The target is a cyanobacterial NUDIX hydrolase, or possibly one domain of it. The binding site spreads over strands, loops and a helix, and offers a mixture of hydrophobic, polar and charged side chains.

Target sequence: MAKITTLSIPQSAVIPYRIQDGKLEILLITSSGGKRWIIPKGMIEIFMKPHDSAAKEAWEEAGVVGEVSETPIGTYSYKKSGCTFLVEVFALRVDTVFHHWPEAKIRKREWLSYKQAIKRIEESDLKQILLEFPLHIMSV

The starting design is a 94-residue minibinder: EEKKEERKERLERMEEIFEEAQKVLIRIIELANSDKEEFIREIKKFDRLFRDFKRYVKPLLEDDDDDDPDDEIIRGFVVFFFKAEKIIKKLIKQ

Backbone model:
Amino acid sequence: MAKITTLSIPQSAVIPYRIQDGKLEILLITSSGGKRWIIPKGMIEIFMKPHDSAAKEAWEEAGVVGEVSETPIGTYSYKKSGCTFLVEVFALRVDTVFHHWPEAKIRKREWLSYKQAIKRIEESDLKQILLEFPLHIMSV
Amino acid sequence: EEKKEERKERLERMEEIFEEAQKVLIRIIELANSDKEEFIREIKKFDRLFRDFKRYVKPLLEDDDDDDPDDEIIRGFVVFFFKAEKIIKKLIKQ
């Protein structure tokens, strides 16, 4: 009886974070065109769980590795190129920041305070997830 | 203008990947009930093609431009890989 009336293409993403001197900092990267500040994200690889795929995107796009949450901290959708994408967002506690990484030539990255990261993000649905972010990383 | 040429080259590369991926998907379907080693080998090849496609399509999906004349073609590629993944996962389970 249930029919799929809307095609949603799955993606996964991470919010990379660290606690520096007792303060929450978020790592953002520029889009490929350099015009916007975003989080690492991409379509999920065939043989990966969503959180593992999101962690791989963080390495490739942002040059960071760490511990990724096994469950999403939020989801949002957006439309592009006639497709609807459904994004699961995970938290990545960064252990290591590398100087050389796959997309270093085309992306900038920046550690920001929590409040600065919220202001830098233009996408309202992602802002909403980021507003709730401290609650998710404080849950044990 | 330089960005238009880069975009054209990117689309051409994506089309090449798409065409090869179609051939590989057909082989996967044909191999599903026969040679298990070759079946797995072709799936790994498809996975590599998908990873290449992701790299080429990513800037186009992050682009701010709304009314892109190539949107229909890009949608066709994205939908193909999404549906192909579902087919492959079904075949692995059987």
């Amino acid at each position: 009886m249930a029919k799929i009336t809307t095609l949603s293409i799955p993606q996964s993403a991470v919010i990379p974070y660290r606690i520096q001197d007792g303060k929450l900092e978020i790592l953002l990267i520029t889009s490929s065109g350099g015009k916007r500040w975003i989080i690492p994200k991409g379509m999920i690889e065939i043989f990966m769980k969503p959180h593992d795929s999101a962690a791989k995107e963080a390495w490739e796009e942002a040059g960071v590795v760490g511990e990724v949450s096994e469950t999403p901290i939020g989801t949002y959708s957006y439309k592009k190129s006639g497709c609807t994408f459904l994004v699961e967002v995970f938290a990545l506690r960064v252990d290591t920041v590398f100087h050389h990484w796959p997309e270093a030539k085309i992306r900038k990255r920046e550690w920001l305070s929590y409040k600065q990261a919220i202001k830098r993000i233009e996408e309202s649905d992602l802002k909403q997830i980021l507003l709730e972010f401290p609650l998710h990383i404080m849950s044990v | 203008e330089e960005k238009k040429e880069e975009r054209k080259e990117r689309l051409e590369r994506m089309e090449e990947i798409f065409e090869e991926a179609q051939k590989v998907l057909i082989r996967i379907i044909e191999l599903a009930n026969s040679d298990k080693e070759e079946f797995i080998r072709e799936i790994k090849k498809f996975d590599r093609l998908f990873r290449d496609f992701k790299r080429y399509v990513k800037p186009l999906l992050e682009d701010d431009d709304d009314d892109d004349p190539d949107d229909e073609i890009i949608r066709g590629f994205v939908v193909f890989f999404f549906k192909a993944e579902k087919i492959i996962k079904k075949l692995i389970k059987q």

Every structure and binding effect here comes from computer models of the interface, and none is measured. Each mutant is built on and compared with the template, meaning the best design so far. Replacements are always in the binder.

What happens with leucine in place of Asp71 and threonine in place of Val79? In the binder's third helix, Asp71 hydrogen-bonds to target Ser81, and Val79 rests against target Leu7. Computed binding goes down sharply. Leu71 touches target Lys80 and Ser81 but cannot hydrogen-bond, while Thr79 still meets Leu7. The lost bond or the added polarity beside a leucine could be responsible.

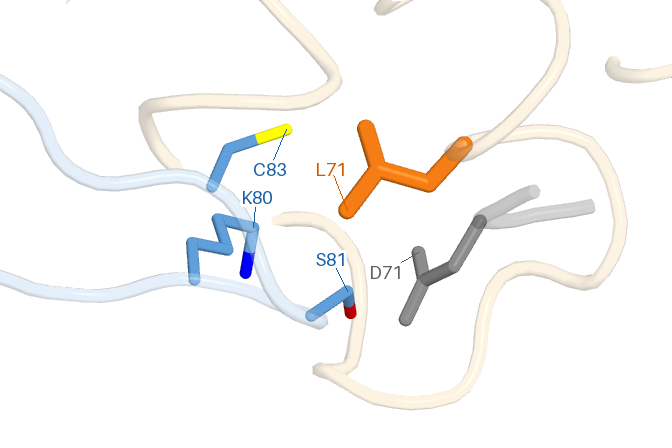
Leucine in place of Asp71 near target Lys80, Ser81 and Cys83, with the old side chain gray, the new one orange and target residues blue. Each close-up shows one of several predicted models, with close polar atoms joined by dashes; only those that persist from model to model count as bonds in the text.

How does the binder take tryptophan in place of Glu62 and histidine in place of Asp71? Glu62, ending the second helix, hydrogen-bonds to target Ser32 and forms a salt bridge with Arg107; Asp71 bonds to target Ser81. The pair is predicted to be very harmful. No reliable bound arrangement emerges, so new contacts are unknown, though two rings may be poor substitutes for these acids.

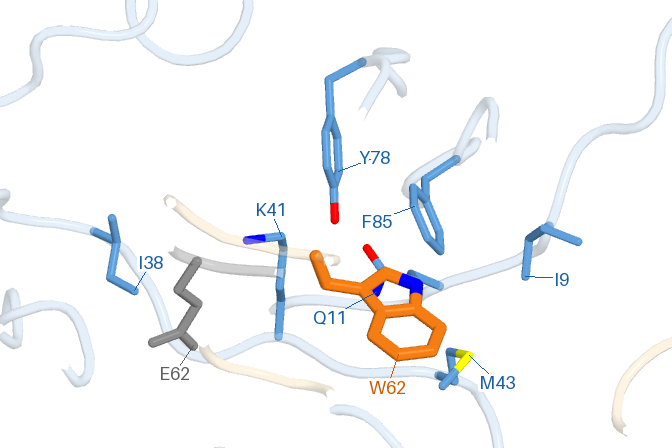
Tryptophan in place of Glu62, overlaid on the template's pose near target Ile38, Lys41 and Tyr78.

What about leucine in place of Lys58, a second-helix residue that forms salt bridges with target Glu57 and Glu61? This mutant badly underperforms in silico and cannot be docked with confidence. As the sole replacement, it suggests that this acidic patch needs the positive charge that leucine lacks.

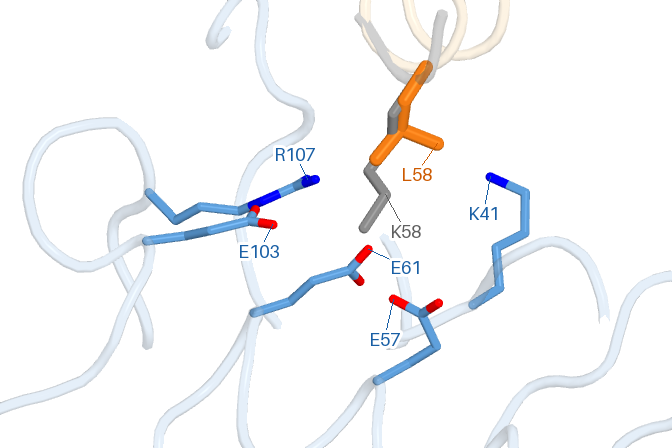
Leucine in place of Lys58, with target Glu57, Glu61 and Arg107.

What follows from tryptophan in place of Phe53 and asparagine in place of Arg75? Phe53 lies against target Met43, and Arg75 against target Gly82 and Cys83. The combination is predicted to be harmless but no real gain, so the template stays. Trp53 keeps the methionine contact, and Asn75 hydrogen-bonds to the backbone of target Ser81 and Gly82. Binder Phe50 loses Met43, perhaps offsetting those bonds.

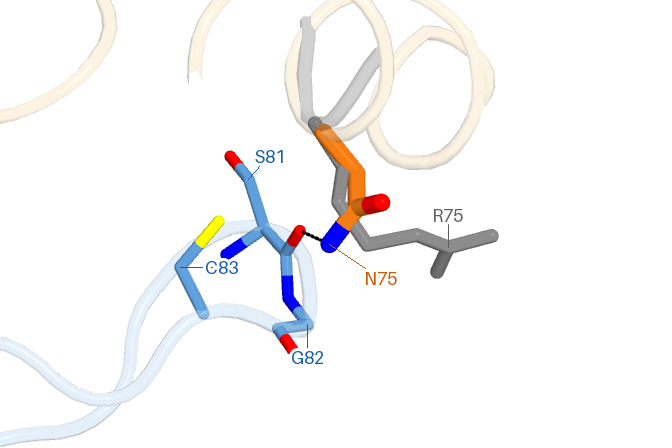
Asparagine in place of Arg75, with target Ser81, Gly82 and Cys83.

How does a mutant fare with leucine in place of Pro59, serine in place of Glu62, histidine in place of Arg75 and isoleucine in place of Val78? On the target, Pro59 touches Ser32, Glu62 bonds to Ser32 and Arg107, Arg75 meets Gly82 and Cys83, and Val78 sits among Ile9, Cys83 and Phe85. Computed binding drops steeply. Leu59 and Ser62 only graze the target, and Ile78 retains just Ile9. His75 bonds to the target's Ser81 backbone, which apparently cannot repay the losses.

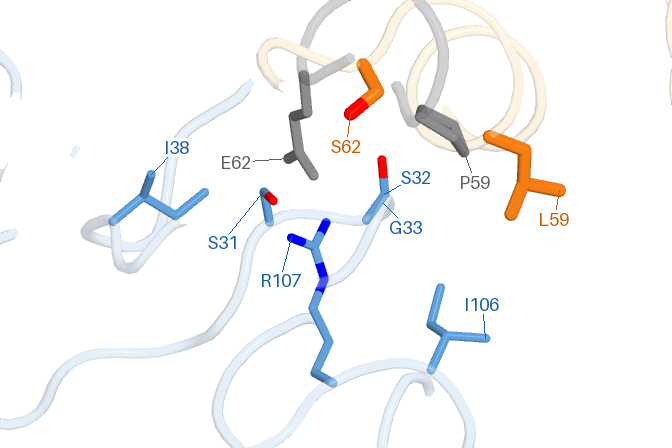
Serine in place of Glu62 and leucine in place of Pro59, with target Ser32, Ile106 and Arg107.

What is the effect of tyrosine in place of Lys44, which has no lasting target contact, and lysine in place of Arg75, which lies on target Gly82 and Cys83? The mutant outperforms the template in silico and succeeds it. Lys75 keeps the same partners, while Tyr44, in the second helix, reaches target Phe47. That aromatic contact is the likelier cause, although neither replacement is tested alone.

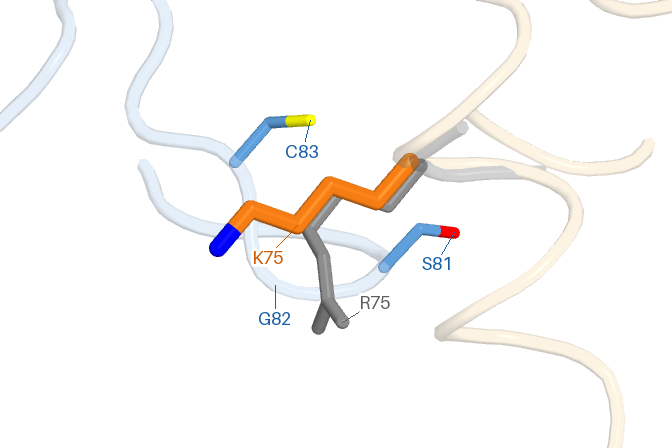
Lysine in place of Arg75, with target Ser81, Gly82 and Cys83.

What comes of alanine in place of Ile43, serine in place of Asp63, glutamate in place of Pro69 and arginine in place of Lys89? Ile43 touches target Phe47, the loop residue Asp63 pairs with target Lys80, Pro69 has no regular partner, and Lys89 leans on target Ile46. Computed binding goes up, and all four join the template. Ala43 still meets Phe47, Ser63 keeps a backbone bond to Lys80 without the salt bridge, and Glu69 stays free. Arg89 adds hydrogen bonds to the backbone of target Glu45 and Ile46, a plausible source of the gain.

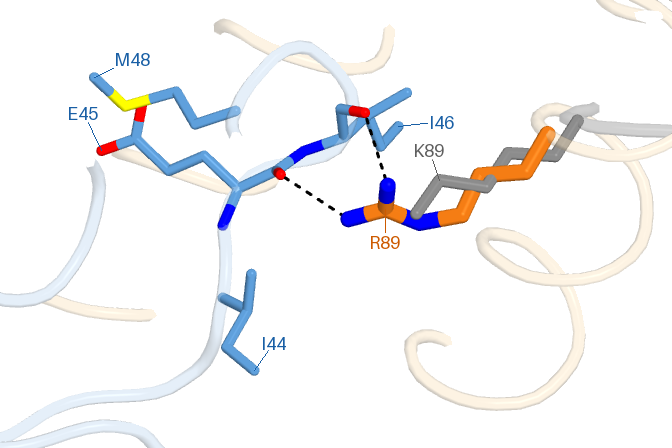
Arginine in place of Lys89, with target Ile44, Glu45 and Ile46.

Where do glutamine in place of Glu62 and isoleucine in place of Arg89 lead? Glu62 engages target Ser32, Arg36 and Arg107, and Arg89 holds the backbone of target Glu45 and Ile46. Together they are predicted to be harmful. Gln62 hydrogen-bonds to Ser32 and Arg107 but forms no salt bridge, and Ile89 merely brushes Ile46. Either missing interaction could explain the decline.

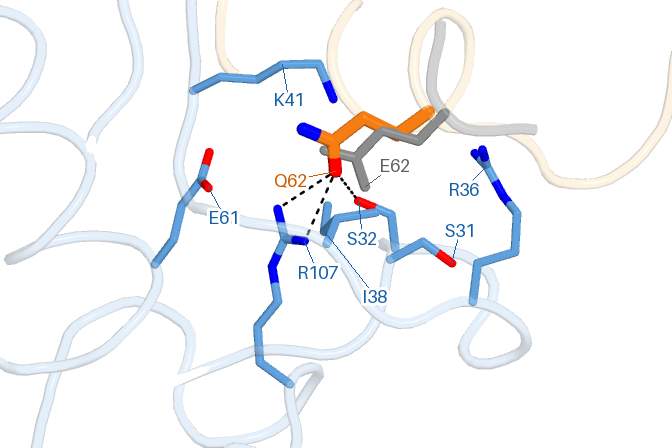
Glutamine in place of Glu62, with target Ser32, Arg36 and Arg107.

What if the binder has glutamine in place of Leu61, tryptophan in place of Asp64, glutamate in place of Asp66 and arginine in place of Phe82? On the target, Leu61 touches Phe85, the two loop aspartates pair with Arg36 and Lys80 respectively, and Phe82 covers Leu7, Ile9 and Pro10. Computed binding plunges, and the model settles on no trustworthy complex. Polar groups at two hydrophobic contacts are suspects, as is the removal of Asp64's charge.

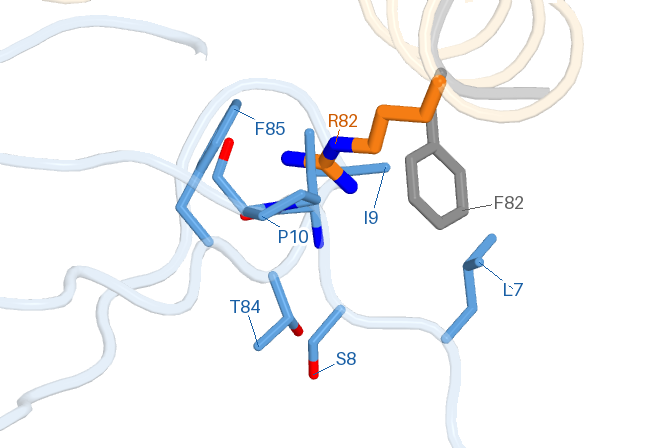
Arginine in place of Phe82, overlaid on the template's pose near target Leu7, Ile9 and Pro10.

How do alanine in place of Val57, methionine in place of Glu62, threonine in place of Val78 and lysine in place of Phe82 play out? Val57 skims target Met43, Glu62 bonds to target Ser32 and Arg107, and Val78 and Phe82 share the hydrophobic strands around target Ile9. The set is predicted to be highly harmful, and its placement is uncertain. It probably mismatches both surfaces, offering a nonpolar group to polar partners and polar groups to nonpolar ones.

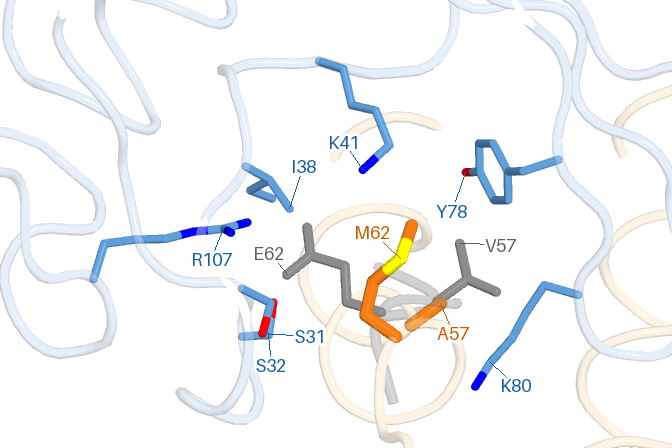
Methionine in place of Glu62 and alanine in place of Val57, with target Ser32, Ile38 and Arg107.

What results from glutamate in place of Lys54, histidine in place of Lys58, isoleucine in place of Leu61 and valine in place of Ile88? On the target, Lys54 bridges Glu45 and Glu57, Lys58 bridges Glu57 and Glu61, Leu61 meets Phe85, and Ile88 meets Ile46. In silico, the mutant underperforms by a wide margin. Ile61 and Val88 keep their hydrophobic partners, but both lysines' salt bridges vanish and Glu54 sits near target Glu57. Attraction turned to repulsion is the likely problem.

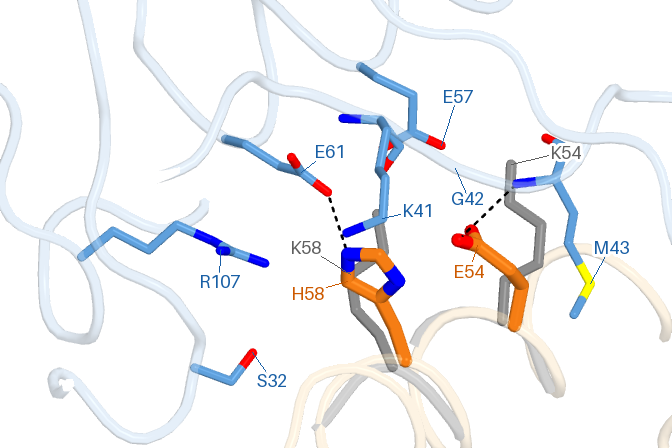
Histidine in place of Lys58 and glutamate in place of Lys54, with target Lys41, Glu57 and Glu61.

What about methionine in place of Lys54, leucine in place of Glu62, lysine in place of Glu85 and leucine in place of Arg89? Lys54 pairs with target Glu45 and Glu57, and Glu62 with target Arg107; Glu85 and Arg89 both touch target Ile46. Computed binding goes far down, with no dependable structure to inspect. Three charged, hydrogen-bonding residues become nonpolar at once, which may be why.

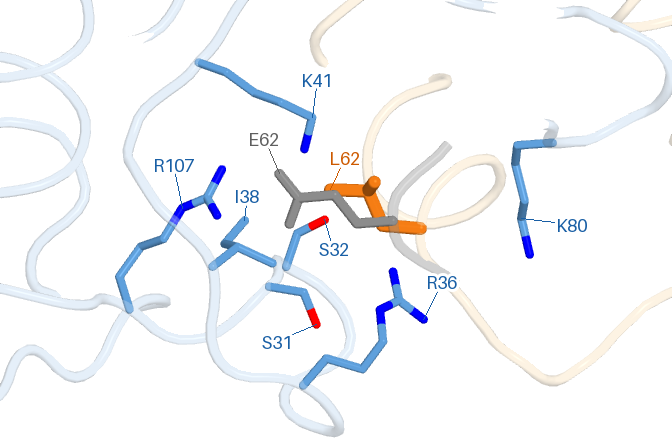
Leucine in place of Glu62, with target Ser32, Arg36 and Arg107.

How does the design respond to isoleucine in place of Lys58, the partner of target Glu57 and Glu61, and leucine in place of Phe82, which covers target Leu7, Ile9 and Pro10? The replacements are predicted to be severely harmful, and the binder's position is unresolved. Given the earlier leucine at 58, losing the lysine may be explanation enough, so Leu82 cannot be judged.

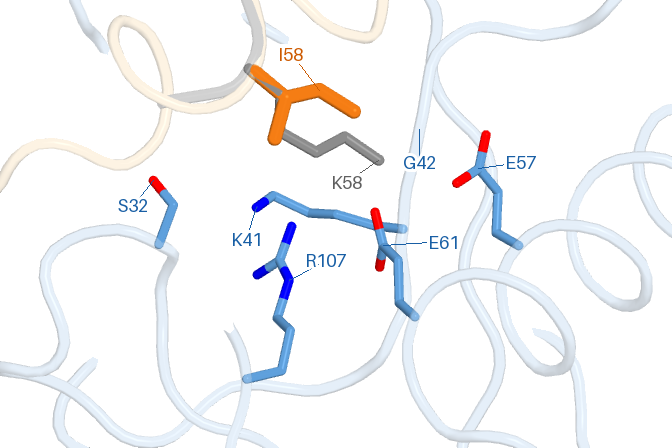
Isoleucine in place of Lys58, with target Glu57, Glu61 and Arg107.

What does valine in place of Glu85 do, where the third helix rests on target Ile46? Computed binding goes up, and this mutant becomes the template. Val85 touches the same isoleucine, and a small hydrophobic group presumably suits it better than a carboxylate. Binder Arg51 also gains a salt bridge to target Glu45.

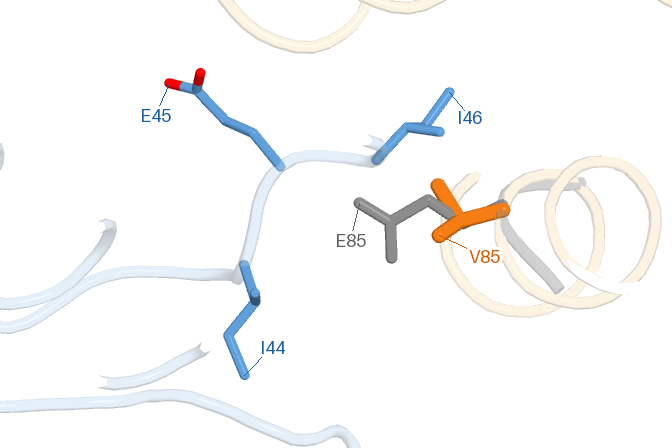
Valine in place of Glu85, with target Ile44, Glu45 and Ile46.

What happens with phenylalanine in place of both Tyr44, which touches target Phe47, and Leu61, which touches target Phe85? The mutant underperforms in silico. Both partners are kept, and Phe61 also reaches target Lys80, so the contacts leave the decline unexplained.

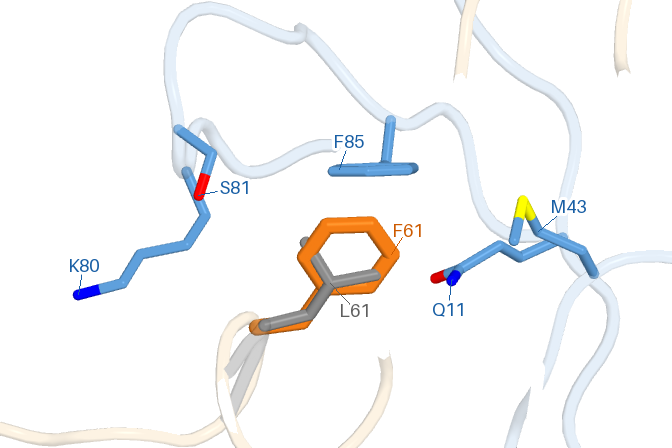
Phenylalanine in place of Leu61, with target Met43, Lys80 and Phe85.

And histidine in place of Phe82, the ring lying across target Leu7, Ile9 and Pro10? The replacement is predicted to be harmless, with computed binding about level, and the template is retained. His82 touches all three residues, suggesting that a more polar flat ring can serve here.

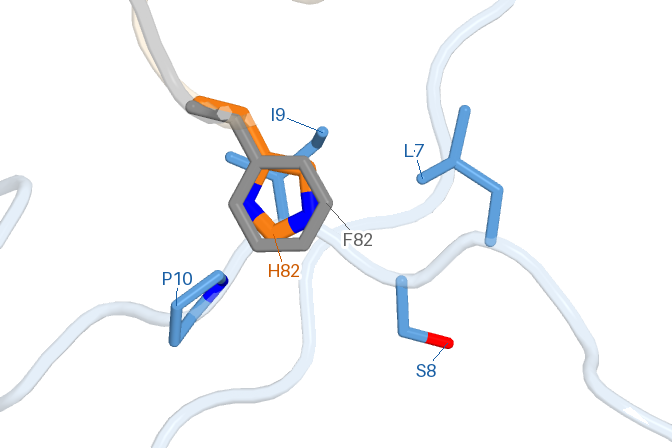
Histidine in place of Phe82, with target Leu7, Ile9 and Pro10.

The best design overall carries Ala43, Tyr44, Ser63, Glu69, Lys75, Val85 and Arg89. It far outperforms the starting design in silico, and its interface is modelled with confidence.

Its sequence is: EEKKEERKERLERMEEIFEEAQKVLIRIIELANSDKEEFIREAYKFDRLFRDFKRYVKPLLESDDDDDEDDEIIKGFVVFFFKAVKIIRKLIKQ

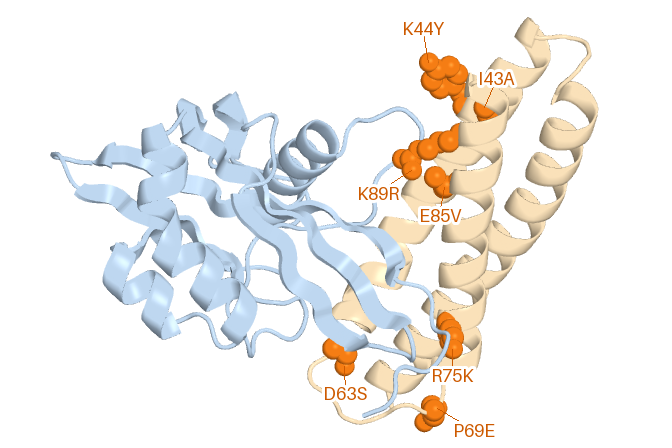
The final complex, with the target pale blue, the binder pale orange and the side chains that differ from the start as orange spheres.

For this target, the predictions favor lysines at binder positions 54 and 58, facing target Glu45, Glu57 and Glu61, and glutamate at 62, facing target Ser32 and Arg107. Every mutant that replaces one of these has lower computed binding, though only Lys58 is tested alone. Around target Ile46 and Phe47, they favor valine at 85 and, less certainly, tyrosine at 44 and arginine at 89 for backbone hydrogen bonds. The target's hydrophobic strands appear well served by Leu61, Val78 and Val79 with a flat ring at 82, while position 75 accepts several polar side chains.

The changes to avoid are hydrophobic or acidic groups in place of the two lysines and loss of the acid at 62. On weaker evidence from combined replacements, the predictions also disfavor a positive charge at 82 and removal of the aspartates at 64 and 71.